Scientist: The binder covers a patch of strands, loops and helix on a YcxB family protein from the Rhizobium/Agrobacterium group. It is a nanobody, numbered sequentially rather than by an antibody scheme.

The target sequence is MPARPTQPITVTWSEEGFRSKAQQGDWNVPWNDYLKWTEDSKVILLYQGARVFNMLPKRVLTPAQIDDFRQLVAANIKRA

The starting binder is QVQLVESGGGLVQAGGSLRLSCAASGRTFRLREMGWFRQAPGKEREFVAAIGGYSGSTYYADSVKGRFTISRDNAKNTVYLQMNSLKPEDTAVYYCAARTRVYAGDTSPDRFDYWGQGTQVTVSS

Predicted starting complex, target first:
Amino acid sequence: MPARPTQPITVTWSEEGFRSKAQQGDWNVPWNDYLKWTEDSKVILLYQGARVFNMLPKRVLTPAQIDDFRQLVAANIKRA
Amino acid sequence: QVQLVESGGGLVQAGGSLRLSCAASGRTFRLREMGWFRQAPGKEREFVAAIGGYSGSTYYADSVKGRFTISRDNAKNTVYLQMNSLKPEDTAVYYCAARTRVYAGDTSPDRFDYWGQGTQVTVSS
């Protein structure tokens, strides 16, 4: 049987928060619900708890979107 | 609740330059990104350039990269498009656009919330 196509993950953000929508769930999280954030060369992580986070792969963003997102989260969330 | 007003369009010879302005008014503090689109007769509206609301970082369609520069004056809530080395193929109505929600990697016109009336740019040979 052919493998089922992977559904795309839709990532969006606004002044109010971060949304990640996929087949398995729709996470719409206000900025104030995040405790901390971190970043490495490939991903940005937004933590609601020690083991509860959203992961944003940088490869799905334009370079300008990466810069803009980084500044937005830094303004709203404590750096880990 | 956001209004965008373009200005600066006109007729210019190939190789010339033109600067478009887009003044934003209303509840502009919610805007996360602003940019420019253009539409030539008989064609679909296409992305030209965008600038991020926090970073001021910019990105461009391949067809204009190196010739067009988008910039922002936050004090005036105004975005500019400096168009250099203009070609007849740049002839179009240019629209300012803005969005309150950014879709990762997606610059489709459908993802922009607010639009200006458009300003005509005509590049003669």

Colleague: Every structure and effect here is a prediction, and none rests on a binding measurement. Each design is compared with the template, the best binder so far.

Scientist: What does changing Arg101 to Ile in CDR3 do?

Colleague: Predicted affinity holds steady, so the template stays. Arginine lies against the target's Thr12, Trp13 and Ser14, hydrogen bonding to the threonine and serine. Isoleucine only packs against Thr12, so those bonds seem dispensable.

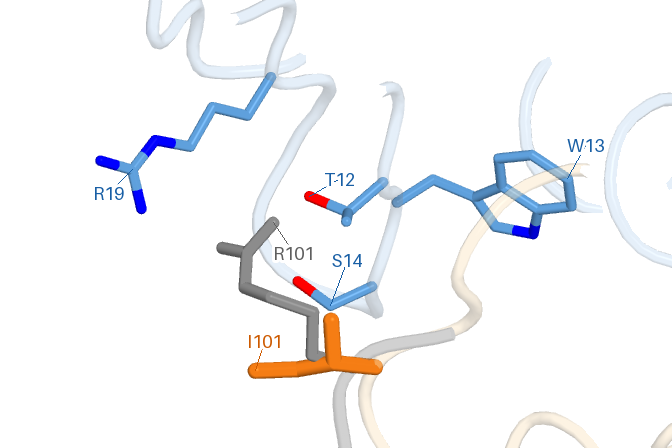
Arg101 to Ile, with the old side chain gray, the new one orange, and target Thr12, Trp13, Ser14 and Arg19 blue. In every panel, a dashed line is a polar contact in that particular model; the description keeps to bonds found in a majority of the models.

Scientist: And Thr58 to Ala in CDR2?

Colleague: It is computed to be neutral and is not kept. Either side chain only grazes the target's Ala64.

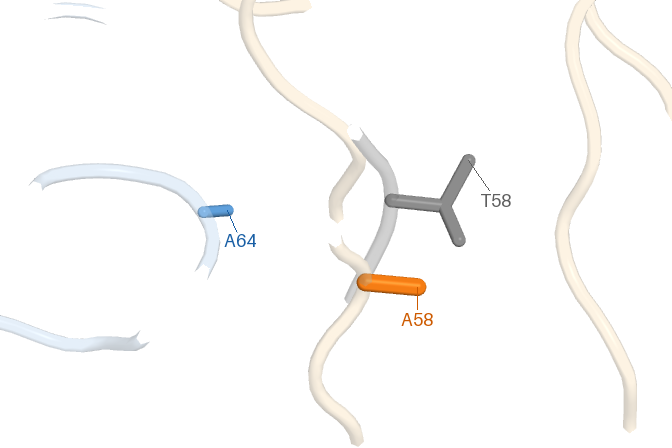
Thr58 to Ala beside target Ala64.

Scientist: Suppose Tyr54 to Gly in CDR2 accompanies Arg101 to Ile.

Colleague: That pair is expected to enhance affinity and becomes the template. Tyrosine packs against the target's Gln71 and makes a backbone hydrogen bond to Asp68; glycine makes one to Gln71 instead. Binder Ser55 gains a hydrogen bond to target Asp67. Since Ile101 alone is neutral, glycine probably supplies the gain, perhaps by letting the loop settle against the helix.

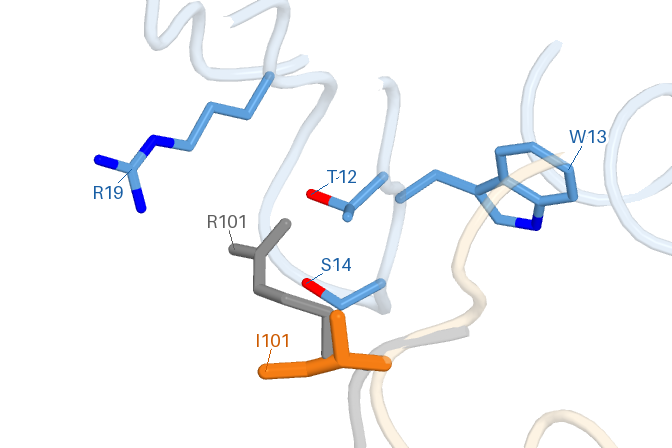
Arg101 to Ile near target Thr12, Trp13, Ser14 and Arg19.

Scientist: How about Ile51 to Met in CDR2 with Ile101 to Tyr?

Colleague: Predicted affinity decreases sharply, and both are dropped. Methionine loses a faint contact with target Ala64, while tyrosine rests on target Ser14 instead of Thr12. Binder Ser55 also loses its bond to target Asp67. Either change could be responsible.

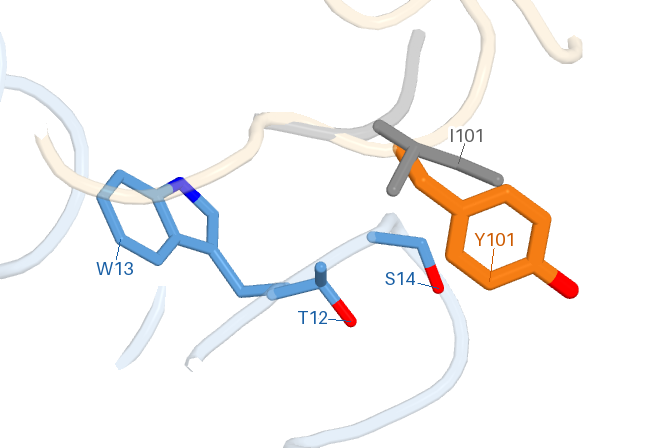
Ile101 to Tyr near target Thr12, Trp13 and Ser14.

Scientist: What about Gly54 to Ser with Thr100 to Arg in CDR3?

Colleague: Together they are expected to hurt, so the template stands. Arginine forms a salt bridge with target Glu16, where threonine only brushes the strand. But serine lacks glycine's backbone bond to target Gln71, and binder Ser55 lets go of target Asp67. Those losses may outweigh the new charge pair.

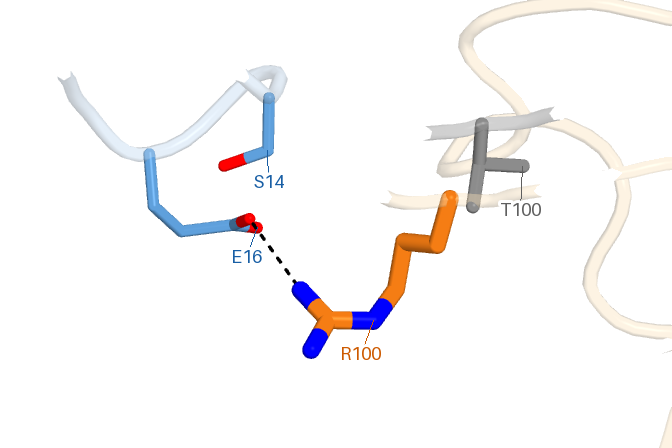
Thr100 to Arg near target Ser14 and Glu16.

Scientist: And Ser55 to Thr in CDR2?

Colleague: This is computed to be favorable and joins the template. Threonine keeps serine's hydrogen bond to target Asp67 and adds a backbone one. Its branched side chain may steady the turn while preserving the hydroxyl.

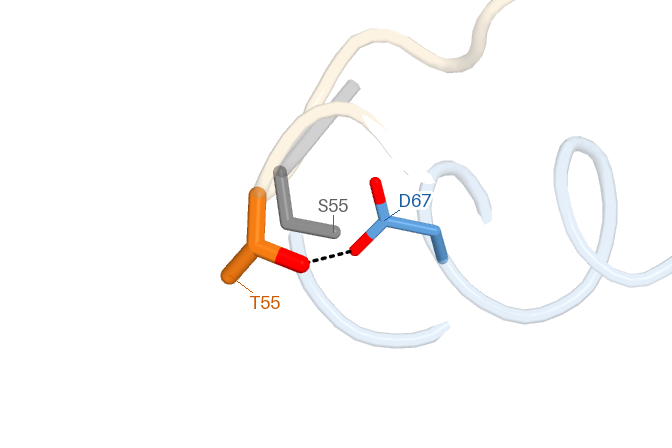
Ser55 to Thr beside target Asp67.

Scientist: Does Phe112 to Tyr in CDR3 matter?

Colleague: Predicted affinity is about the same, so phenylalanine stays. Neither ring makes lasting contact with the target.

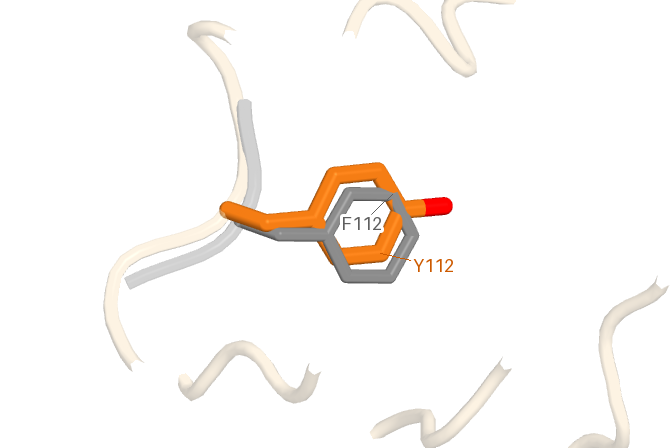
Phe112 to Tyr, with no target residue close enough to draw.

Scientist: What happens with Gly54 to Arg and Ser57 to Lys, both in CDR2?

Colleague: They are expected to reduce affinity greatly and are discarded. In the template, binder residues 54 through 57 all make backbone hydrogen bonds to target Asp67, and all of these disappear. Arginine merely skims target Gln71, and lysine lies against target Ala64 and Asp67 without a salt bridge. Positive charge near an acid evidently guarantees nothing.

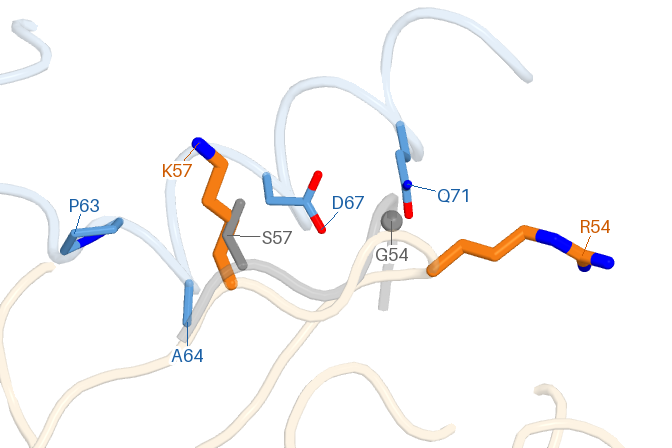
Ser57 to Lys and Gly54 to Arg near target Pro63, Ala64, Asp67 and Gln71.

Scientist: And Gly105 to Ala in CDR3?

Colleague: The change is computed to be unfavorable, so glycine remains. Alanine keeps the backbone bond to target Gln65 but loses the backbone pairing with target Val60. That pairing may need glycine's small size or conformational freedom.

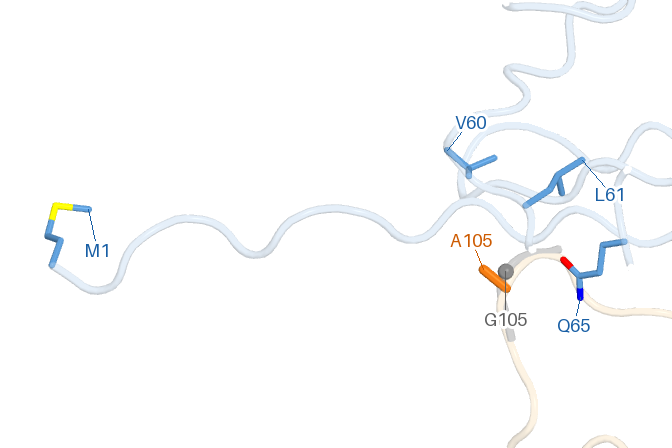
Gly105 to Ala near target Met1, Val60, Leu61 and Gln65.

Scientist: How does Gly54 to Asn fare?

Colleague: Predicted affinity decreases steeply, and the template stands. Asparagine packs against target Gln71 but gives up glycine's backbone bonds to that residue and Asp67. Binder Thr55 and Gly56 lose their bonds to target Asp67 too, suggesting that the whole turn is disturbed.

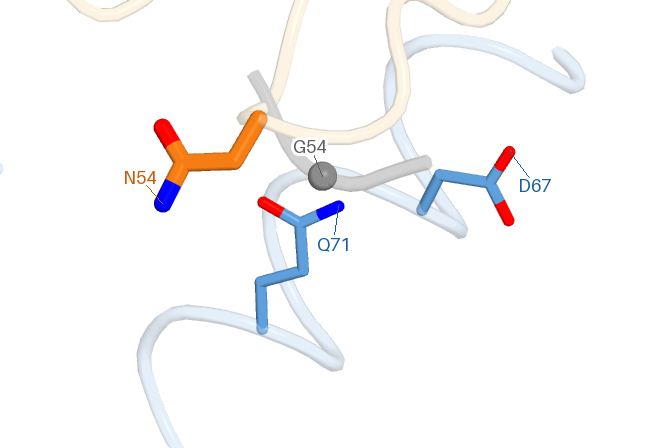
Gly54 to Asn near target Asp67 and Gln71.

Scientist: What if Thr58 to Ala is combined with Thr100 to Arg?

Colleague: The combination is expected neither to help nor to hurt, and is left out. Position 58 remains peripheral. Arginine forms a salt bridge with target Glu15, but binder Gly54 loses its backbone bonds to the helix, so the effects may cancel.

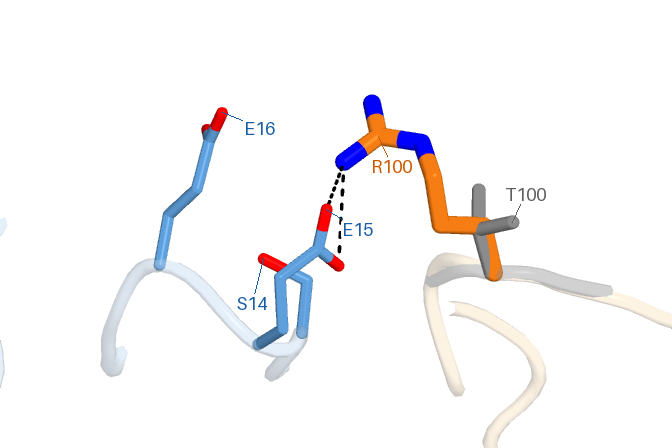
Thr100 to Arg near target Ser14, Glu15 and Glu16.

Scientist: And Phe29 to Ser in CDR1?

Colleague: It is expected to leave affinity much as it is, so the template stays. Both residues have only glancing contact with target Glu15.

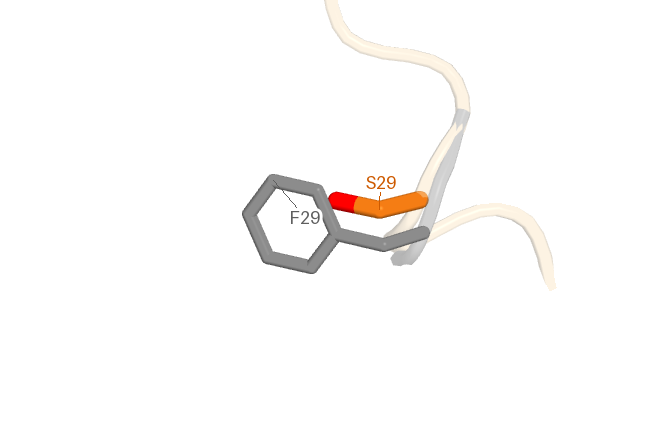
Phe29 to Ser, with no target residue close enough to draw.

Scientist: What about Gly52 to Asn in CDR2?

Colleague: That is computed to be strongly unfavorable and is dropped. Glycine hardly meets the helix, whereas asparagine packs against target Asp68 and hydrogen bonds to it. Yet binder Gly54 and Thr55 lose their backbone bonds to target Asp67. The added side chain probably displaces the turn.

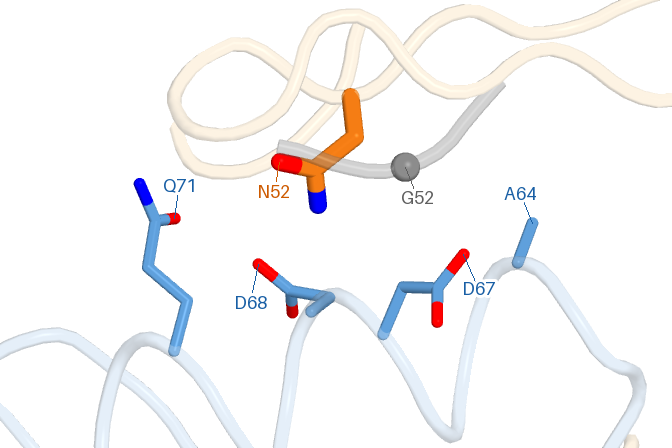
Gly52 to Asn near target Ala64, Asp67, Asp68 and Gln71.

Scientist: And Gly54 to Arg by itself?

Colleague: Predicted affinity is essentially unchanged, and glycine is retained. Glycine's backbone bonds go, as do binder Thr55's bonds to target Asp67. However, arginine packs against target Gln71 and reaches Glu15 for a salt bridge, which may compensate. The earlier large loss therefore seems to involve Lys57, alone or in combination.

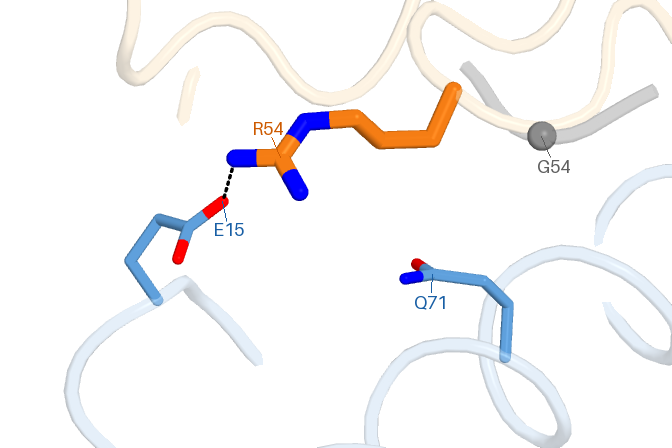
Gly54 to Arg near target Glu15 and Gln71, with the old binder laid onto the new pose.

Scientist: How about Met34 to Ser in CDR1 with Asp110 to Ser in CDR3?

Colleague: The pair is computed to be neutral and is not adopted. Neither position holds a contact with the target, before or after.

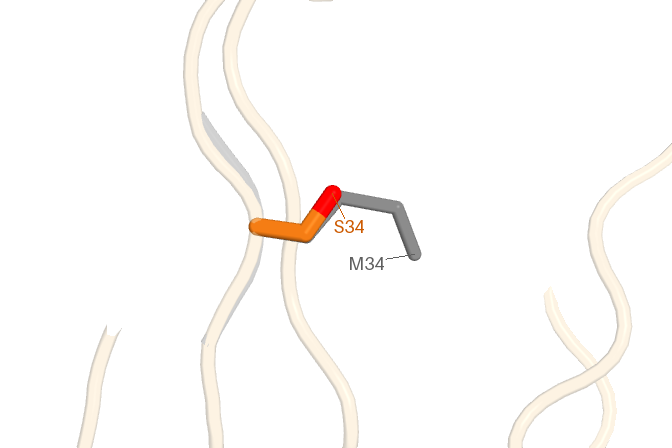
Met34 to Ser, with no target residue close enough to draw.

Scientist: What follows from Gly53 to Ser in CDR2 with Ile101 to Lys?

Colleague: These are expected to reduce affinity, so neither is kept. Serine loses glycine's light contact with the helix, and binder Gly54 and Thr55 lose backbone bonds to target Asp67. Lysine still packs against target Thr12 but sits near the like-charged Arg19. Repulsion is possible, though arginine is tolerated at 101, so the disturbed turn may matter more.

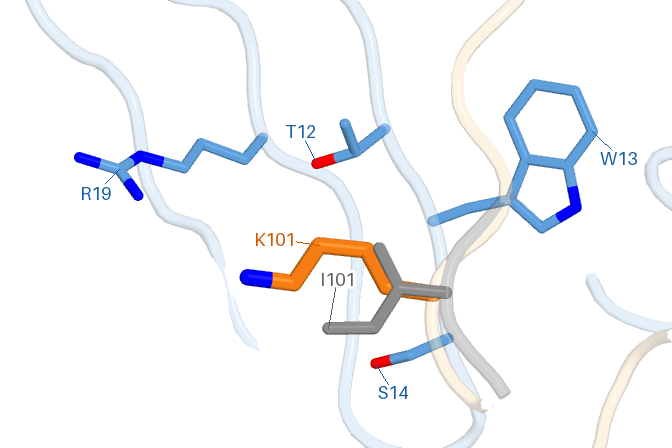
Ile101 to Lys near target Thr12, Trp13, Ser14 and Arg19.

Scientist: And Arg30 to Ala in CDR1?

Colleague: Predicted affinity scarcely moves, so the template stays. Alanine gives up the salt bridge with target Glu16, which apparently contributes little, perhaps because water competes for both charges.

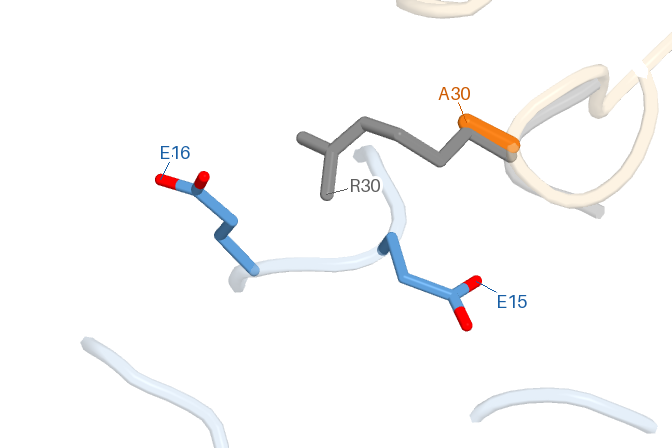
Arg30 to Ala near target Glu15 and Glu16.

Scientist: Which design comes out best overall?

Colleague: The one carrying Tyr54 to Gly, Ser55 to Thr and Arg101 to Ile. Its predicted affinity is far above the starting binder's, and its interface is modelled with confidence.

Its sequence is QVQLVESGGGLVQAGGSLRLSCAASGRTFRLREMGWFRQAPGKEREFVAAIGGGTGSTYYADSVKGRFTISRDNAKNTVYLQMNSLKPEDTAVYYCAARTIVYAGDTSPDRFDYWGQGTQVTVSS

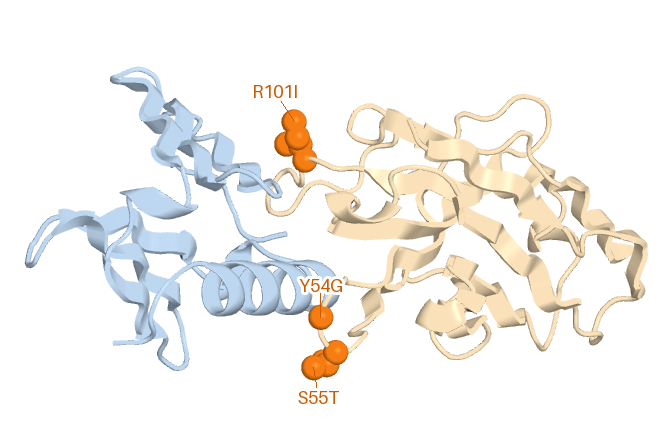
The whole final complex, with the target pale blue, the binder pale orange, and side chains that differ from the start as orange spheres.

Scientist: So what does this target want from a binder?

Colleague: The predictions favor backbone hydrogen bonding in two places. In CDR3, Val102 and Ala104 pair with the target strand at Trp13 and Val11, and Tyr103 lies over target Thr10 and Thr12. Position 105 does best as glycine, pairing with target Val60, while 101 accepts isoleucine or arginine.

In CDR2, a compact turn of Gly54, Thr55, Gly56 and Ser57 gathers around target Asp67. The predictions favor glycine at 52 and 54 and threonine at 55. Arginine at 54 only breaks even, and asparagine at 52 or 54 is best avoided. Lys57, Ser53, Ser54, Met51 and tyrosine or lysine at 101 are suspect, but appear only in paired changes. Salt bridges to target Glu15 or Glu16 bring no net predicted gain, so preserving the turn comes first.